Nanobody design against ribonuclease P protein component

Target, the ribonuclease P protein component of Candidatus Cloacimonadota: MIRWITSHREYVEFSKCRRSVKSKHFKALLLPDAQAPAVGITISKKVANAVGRNLLKRRMKAWLRASAAFLPNQLKMNIIARTGAADLNWQQLSDELEGLVKCIKQQEL

Starting nanobody, numbered sequentially along its chain: QVQLVETGGGLVQAGGSLRLSCAASGRAISDLVVAWFRQAPGTEREFVALILGKDLTKYADSVKGRFVISRDNDKNMAYLQMNSLKSEDTAIYYCGAVDIFEGTGVGPEEAYDYWGQGTQVTVSS

Co-folded model of the target and the binder:
């Protein structure tokens, strides 16, 4: 089960983060966590309008929830959408998130 | 409404191979998490393998290195390639699926909403 990061304070912890994994439309900031997988999602207003951000967030949450078994147990992450992310169709989004999760798994050393 | 139909089961000698197929209809397989389970007589249905996306895969320890799960989105099919078969692999194999948008995660048998009828695999020594 994924723990969703919802508090402003916990998101601020990522402001000093140096550890990241990138794809074309996303950046995942990674911090240590000894709990179950913890995931935050950040989508700025420059990426899309409110409708687009809500749709992208809903799709990202669905895919990431389905991928929970593949996420590291010892990391928490803030997945930040970059320009163009809201224009991806479902297959393109799924492919990119899959690649991101594979790279994140490799960080569990 | 998702329908799943397994094929490819049969009788095979130990050390042999079989490929199981799971044909999905009613929904694009790319929208699903797909898993294989199996049930031998007198046992509970046990997890074998699952696939999300192109190649995010997970296997039971008992089949790791011998079985390969895959899927073909264009044909709307999932597959289980079973190599180096052993007598303990004898079971009815079931394809299960859950909609990515409707599921709460992937886990035990209860996480899957759709099931095929099963296909018998028998491994003789």
């Amino acid at each position: 089960m994924i723990r969703w990061i919802t508090s402003h304070r916990e998101y601020v912890e990522f402001s000093k983060c140096r550890r990241s994994v990138k794809s074309k439309h996303f950046k995942a900031l990674l911090l240590p966590d000894a709990q179950a997988p913890a995931v935050g999602i950040t989508i700025s207003k420059k990426v899309a309008n409110a409708v687009g951000r809500n749709l992208l967030k809903r799709r990202m949450k669905a895919w990431l929830r389905a991928s929970a078994a593949f996420l590291p147990n010892q990391l928490k992450m803030n997945i930040i959408a970059r320009t163009g992310a809201a224009d991806l169709n479902w297959q393109q989004l799924s492919d990119e998130l899959e690649g991101l999760v594979k790279c994140i798994k490799q960080q569990e050393l | 409404q998702v329908q799943l139909v397994e094929t490819g089961g049969g009788l095979v000698q130990a050390g042999g191979s079989l490929r199981l197929s799971c044909a999905a209809s009613g929904r694009a397989i790319s929208d699903l998490v797909v898993a294989w389970f199996r049930q031998a007589p007198g046992t509970e249905r046990e997890f074998v393998a699952l696939i999300l996306g192109k190649d995010l895969t997970k296997y039971a320890d008992s089949v790791k290195g011998r079985f390969v799960i895959s899927r073909d989105n264009d044909k709307n099919m999932a597959y289980l390639q079973m190599n180096s078969l052993k007598s303990e692999d004898t079971a009815i194999y079931y394809c299960g699926a859950v909609d990515i948008f409707e599921g709460t995660g992937v886990g035990p048998e209860e996480a899957y909403d759709y099931w095929g009828q099963g296909t018998q695999v028998t491994v003789s020594s």

Every structure and binding effect described here was computed, and none was measured.

1. With the nanobody swaps L50→F/D55→Y in CDR2, predicted binding was stronger than at the start. F50 lay against target F70, as the leucine had. D55 had formed a salt bridge with target K102 but sat near the like-charged E98; Y55 gave up that bridge, kept the backbone hydrogen bond to E98 and rested against it. Relief of repulsion may have outweighed the losses, which included the salt bridge from binder K54 to target D95. This variant became the incumbent.

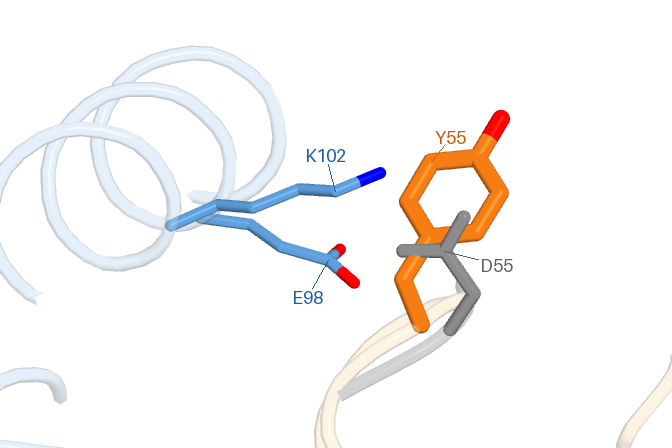
D55→Y near target E98 and K102, with the old side chain in gray, the new one in orange and target residues in blue. Each close-up shows one of several predicted models, with close polar atoms joined by dashes; the text follows the consensus of the predictions, so the two can differ.

2. F50→D/L56→R was expected to reduce affinity greatly, and no reliable binding mode emerged. In the incumbent, both CDR2 residues touched target F70, and L56 also reached E98 and V101. Charged groups are costly to bury against nonpolar side chains, so either swap could have been responsible.

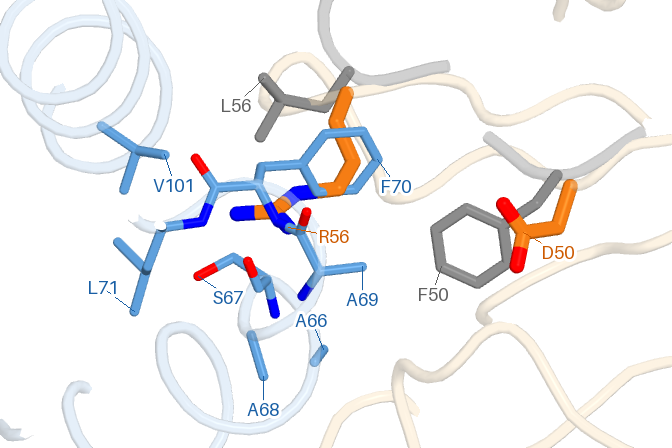
L56→R and F50→D, overlaid on the earlier design's pose, near target residues including F70 and V101.

3. For F101→A/T104→E in CDR3, the predicted effect was strongly negative. The binder's F101 had spread across target R58, R59, A62 and W90, whereas T104 only grazed R65 and A66. The variant could not be placed with confidence. Losing the broad aromatic surface was a plausible cause, though the added charge might have contributed.

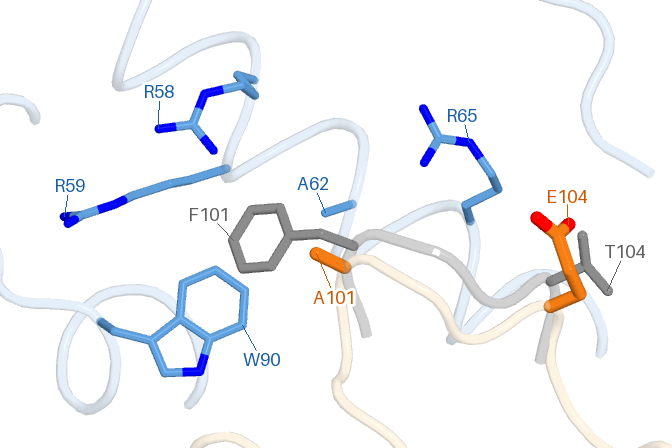
F101→A and T104→E near target R58, R59, A62, R65 and W90.

4. K54→S/K58→E was far inferior by the score, and its position on the target was uncertain. In CDR2, K54 had made a backbone hydrogen bond to target E98, while K58 had leaned on A69 and F70 and hydrogen-bonded to the A69 backbone. Glutamate cannot donate that bond, and removing both lysines may also have disfavored approach to the acidic E98.

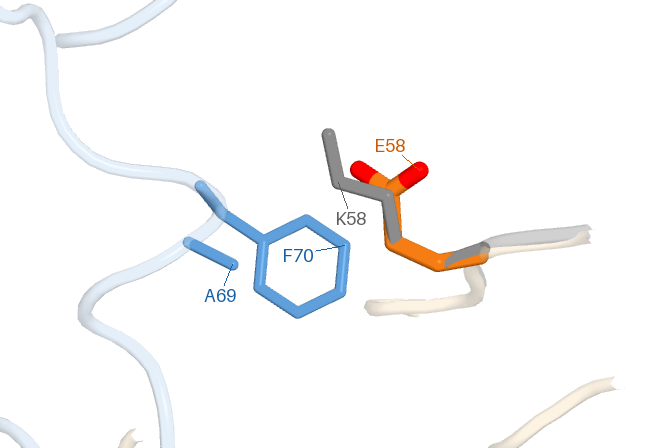
K58→E, overlaid on the earlier design's pose, near target A69 and F70.

5. F101→Y/G103→A left predicted binding about the same. Y101 preserved the CDR3 contacts with target R58, R59 and A62 but lost W90. A103 settled against target A66, where the glycine had only brushed R65. A similar ring and an extra methyl seemed tolerable together, but the incumbent was retained.

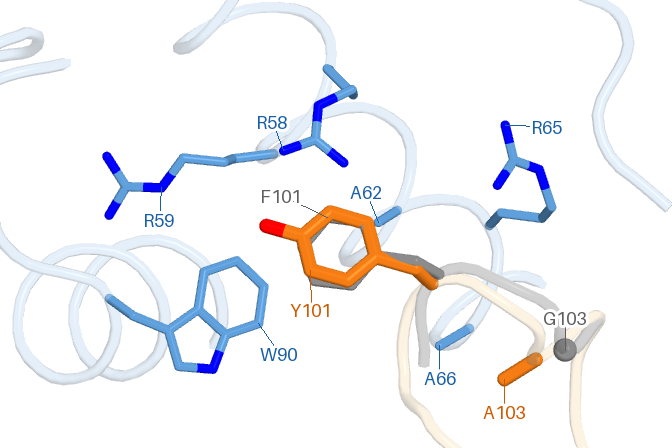
F101→Y and G103→A near target R58, R59, A62, R65, A66 and W90.

6. Predicted binding was much weaker with L52→S/I100→V, which yielded no dependable complex. L52 in CDR2 had covered target W63, A66 and S67, and I100 in CDR3 had covered W63, A66 and W90. Both swaps shortened side chains meeting the same helix, probably leaving its nonpolar face poorly filled.

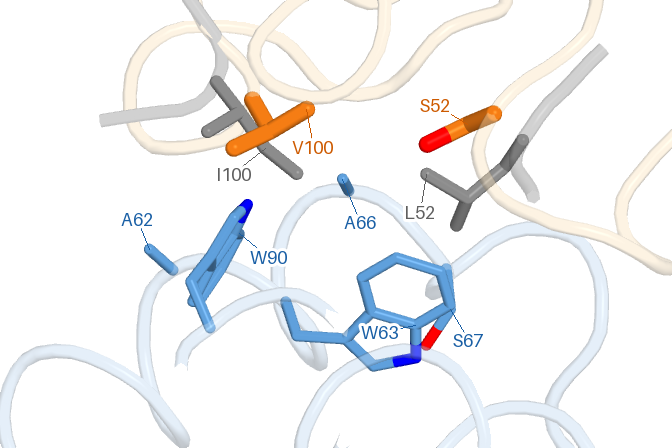
I100→V and L52→S, overlaid on the earlier design's pose, near target A62, W63, A66, S67 and W90.

7. D31→E/G105→Y was expected to enhance affinity. Position 31 in CDR1 skimmed target W90 with either acid. In CDR3, G105 had lacked a steady partner, but Y105 reached target M1, R65 and A68, while binder K58 stopped packing against A69. The new aromatic surface was the likelier source of the gain, although it was not tested alone. Both swaps were carried forward.

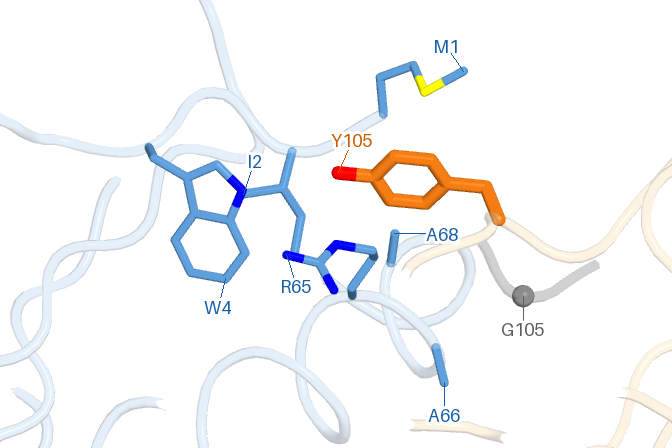
G105→Y near target M1, I2, W4, R65, A66 and A68.

8. The predicted effect of L56→Q/G103→V was sharply negative, with no credible docking arrangement. Binder L56 had nestled against target F70 and E98, and G103 had lain just within reach of R65. A polar amide may have suited the F70 surface poorly, or the branched valine may have strained CDR3.

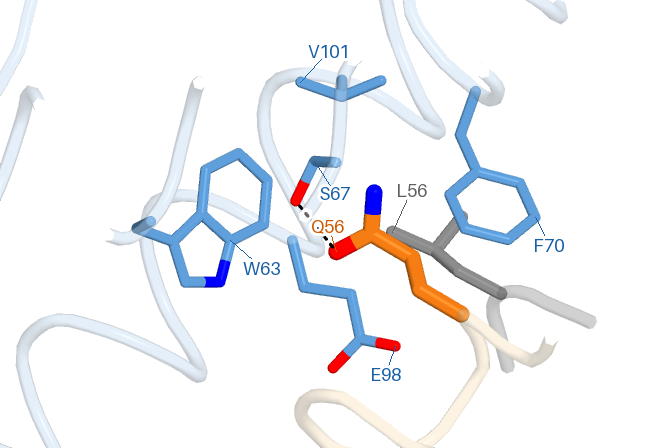
L56→Q near target W63, S67, F70, E98 and V101.

9. D113→E was essentially level with the incumbent by the score. Neither acid at this CDR3 position held a steady contact with the target, so the extra methylene had little to act on. Binder K58 regained its packing against target A69, but the swap was not kept.

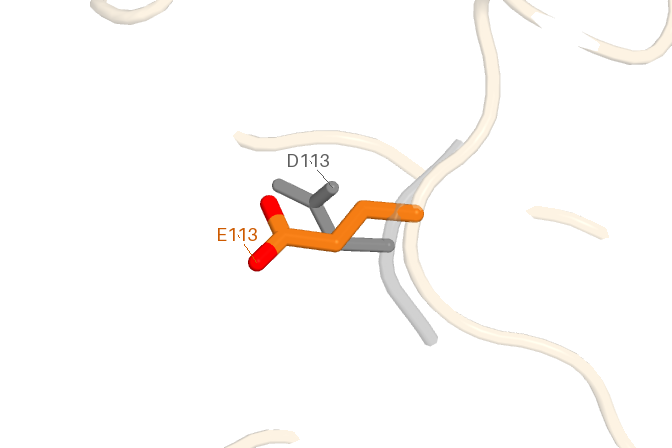
D113→E, with no target residue close enough to be drawn.

10. Y55→D, a return to the starting residue, made predicted binding far weaker and left the complex ill-defined. Binder Y55 had lain against target E98 as well as making a backbone hydrogen bond to it. This single swap showed that the tyrosine mattered in the incumbent, presumably because it supplied packing without setting one carboxylate beside another.

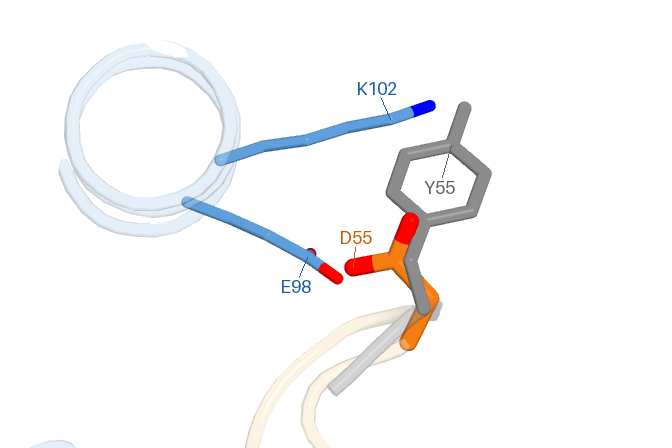
Y55→D, overlaid on the earlier design's pose, near target E98 and K102.

11. L52→Y was expected to reduce affinity severely, and no trustworthy pose was found. The binder's leucine had fitted against target W63, A66 and S67, where a longer, rigid ring probably lacked room. Together with variant 6, this suggested a site suited to a medium aliphatic side chain.

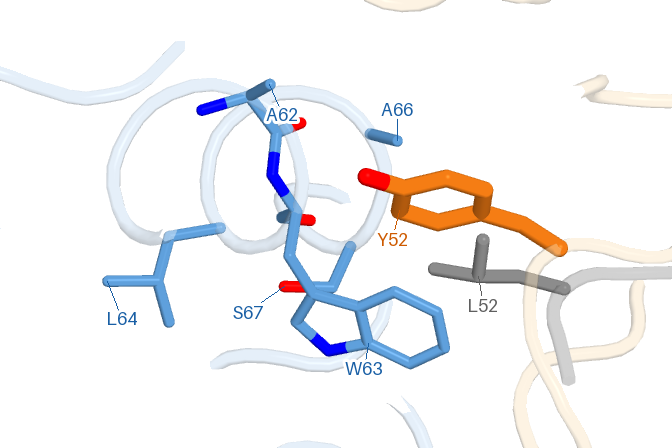
L52→Y, overlaid on the earlier design's pose, near target A62, W63, L64, A66 and S67.

12. By the score, F50→Y/I100→V was greatly inferior, and the nanobody had no well-defined placement. Its F50 had contacted target F70, and I100 had spanned A62, W63, A66 and W90. Adding a hydroxyl and removing a methyl are small changes, but they may matter on tightly fitted nonpolar surfaces. I100→V had also appeared in variant 6, making it a suspect without isolating it.

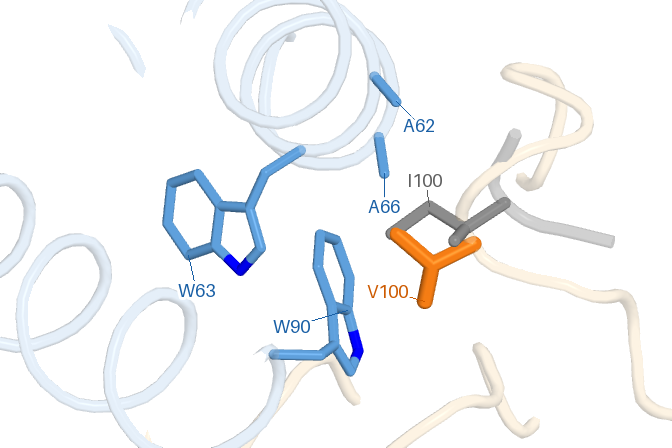
I100→V near target A62, W63, A66 and W90.

13. For E31→L/T57→R, the predicted effect was roughly neutral. L31 in CDR1 made fuller contact with target W90 than the glutamate had, as suits a nonpolar side chain beside an indole. Position 57 in CDR2 stayed at the fringe of target F70. The added packing brought no net advantage, and the incumbent stood.

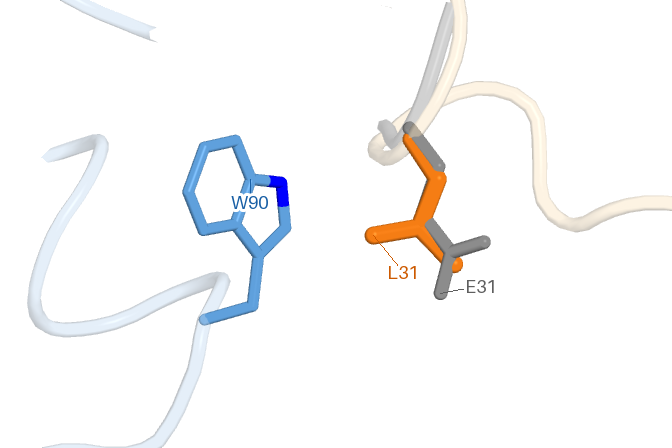
E31→L near target W90.

14. A111→G gave stronger predicted binding. Neither residue at this CDR3 position engaged the target steadily, but other loop contacts shifted. Binder Y105 left target M1, packed against A66 and hydrogen-bonded to its backbone, while binder P108 came to rest on target A69. Glycine's flexibility may have let the loop sit more closely on the helix. The variant became the new incumbent.

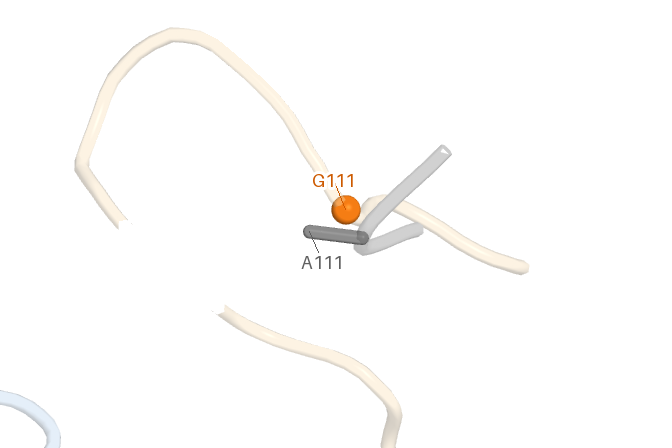
A111→G, with no target residue near enough to be shown.

15. Y55→D/G107→D was expected to reduce affinity. Binder D55 recovered the salt bridge with target K102, but again faced the negative charge of E98 and lost the tyrosine's packing there. D107 in CDR3 found no stable partner. Hydrogen bonds from binder I100 to target R65 and from binder Y105 to target A66 also disappeared. As in variant 10, aspartate seemed a poor trade for tyrosine, though here the penalty was smaller.

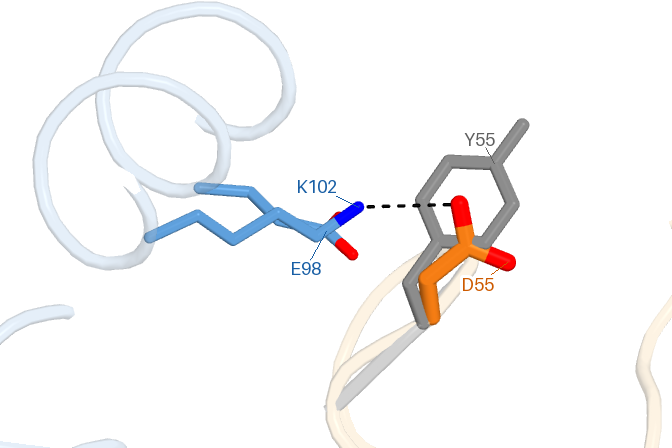
Y55→D near target E98 and K102.

16. Predicted binding was weaker for F101→A/E109→L. Binder F101 had covered target R59, A62 and W90, whereas alanine scarcely reached A62. Position 109 in CDR3 had no lasting contact before or after. Binder I100 lost its contact with target W63 and its backbone hydrogen bond to R65, and binder Y105 lost its bond to target A66, suggesting a loosened loop. A new contact between binder L56 and target V101 did not compensate.

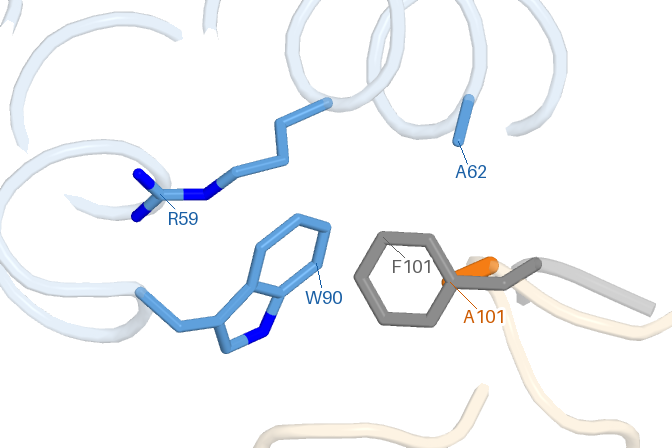
F101→A near target R59, A62 and W90.

17. T57→K/F101→A had a negative predicted effect. Binder K57, like the threonine, only grazed target F70. A101 again kept just a faint contact with target A62, and neighboring binder I100 lost its hold on target R65 and A66. Since position 57 had accepted a positive charge in variant 13, the missing ring was the more probable cause.

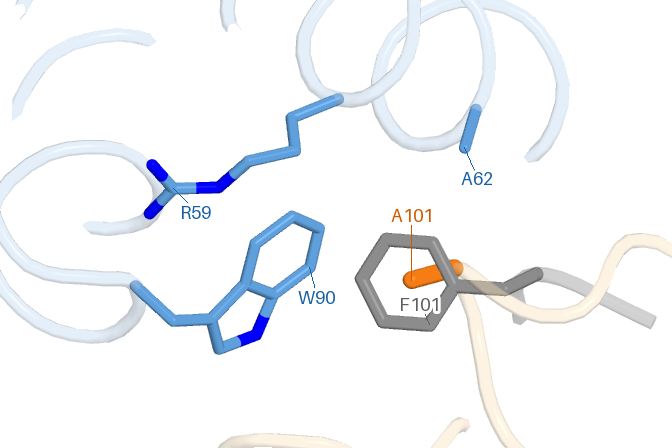
F101→A beside target R59, A62 and W90.

18. Y55→D/F101→A was far inferior to the incumbent by the score. Binder D55 paired with target K102 but sat close to E98, and A101 hardly touched target A62. Binder I100 also lost contacts with target R65 and A66, and binder Y105 its hydrogen bond to target A66. Weakening CDR2 and CDR3 together may explain why the drop exceeded those of variants 15 to 17.

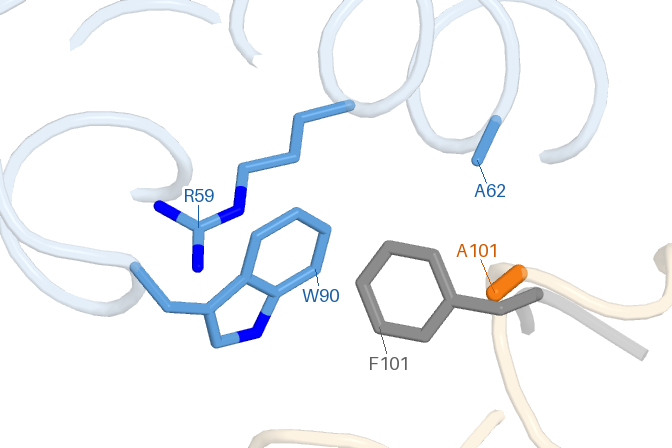
F101→A and the nearby target residues R59, A62 and W90.

19. With F101→A/E102→R, predicted binding was weaker. Binder A101 retained target W90 but lost R59 and A62, and R102 formed no steady contact. Binder Y105 picked up target M1, I2 and R65, while the hydrogen bonds from binder S30 to target W90 and from framework N73 to target Q91 vanished. The rearrangement apparently could not replace the ring, and the incumbent remained.

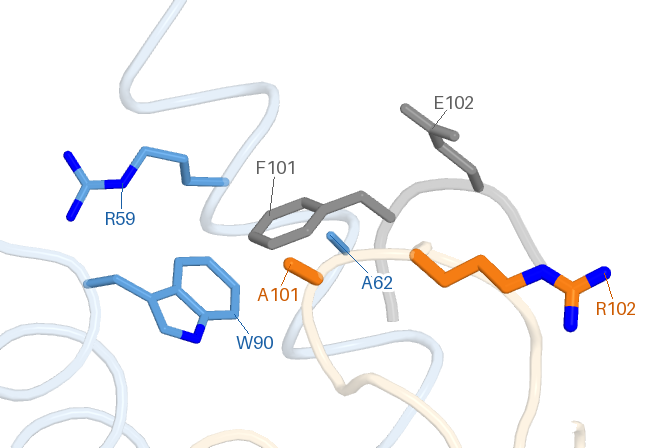
F101→A and E102→R near target R59, A62 and W90.

The best design overall was variant 14, carrying D31→E/L50→F/D55→Y/G105→Y/A111→G. Its predicted binding was much stronger than that of the starting nanobody, although the modelled interface was only moderately confident.

Final sequence: QVQLVETGGGLVQAGGSLRLSCAASGRAISELVVAWFRQAPGTEREFVAFILGKYLTKYADSVKGRFVISRDNDKNMAYLQMNSLKSEDTAIYYCGAVDIFEGTYVGPEEGYDYWGQGTQVTVSS

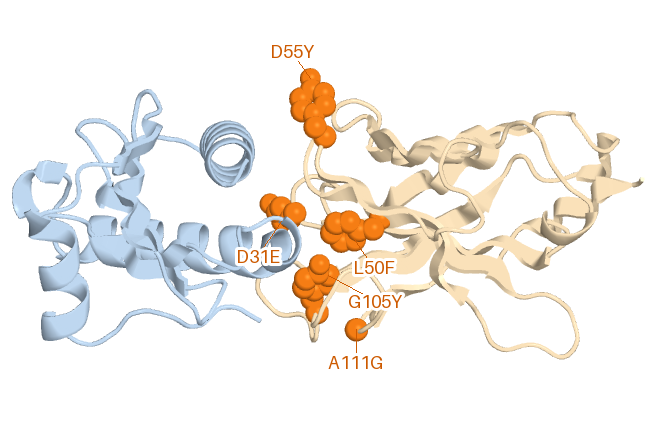
The whole final complex, with the target in pale blue, the binder in pale orange and side chains that differ from the start as orange spheres.

The predictions favored close nonpolar coverage of the target's helical surface around A62, W63, A66, F70 and W90. On the binder, that meant phenylalanine at 50 and leucine at 56 against target F70, leucine at 52 against W63 and A66, isoleucine at 100 between W63 and W90, and an aromatic ring at 101 over R59 and A62. Several of these preferences rested on paired swaps and were therefore tentative.

Beside target E98, the models favored tyrosine at binder position 55, with backbone hydrogen bonds from positions 54 to 56 and a salt bridge from binder K54 to target D95. In CDR3, they favored Y105 against target A66 and a glycine at 111, which appeared to help indirectly. Binder positions 31, 57 and 113 seemed more permissive.

The clearest things to avoid, according to the predictions, were aspartate at binder position 55, even with a salt bridge on offer, and a bulky tyrosine at 52. Paired swaps also argued against charged or polar side chains at 50 and 56, removing both K54 and K58, and shrinking 52, 100 or 101.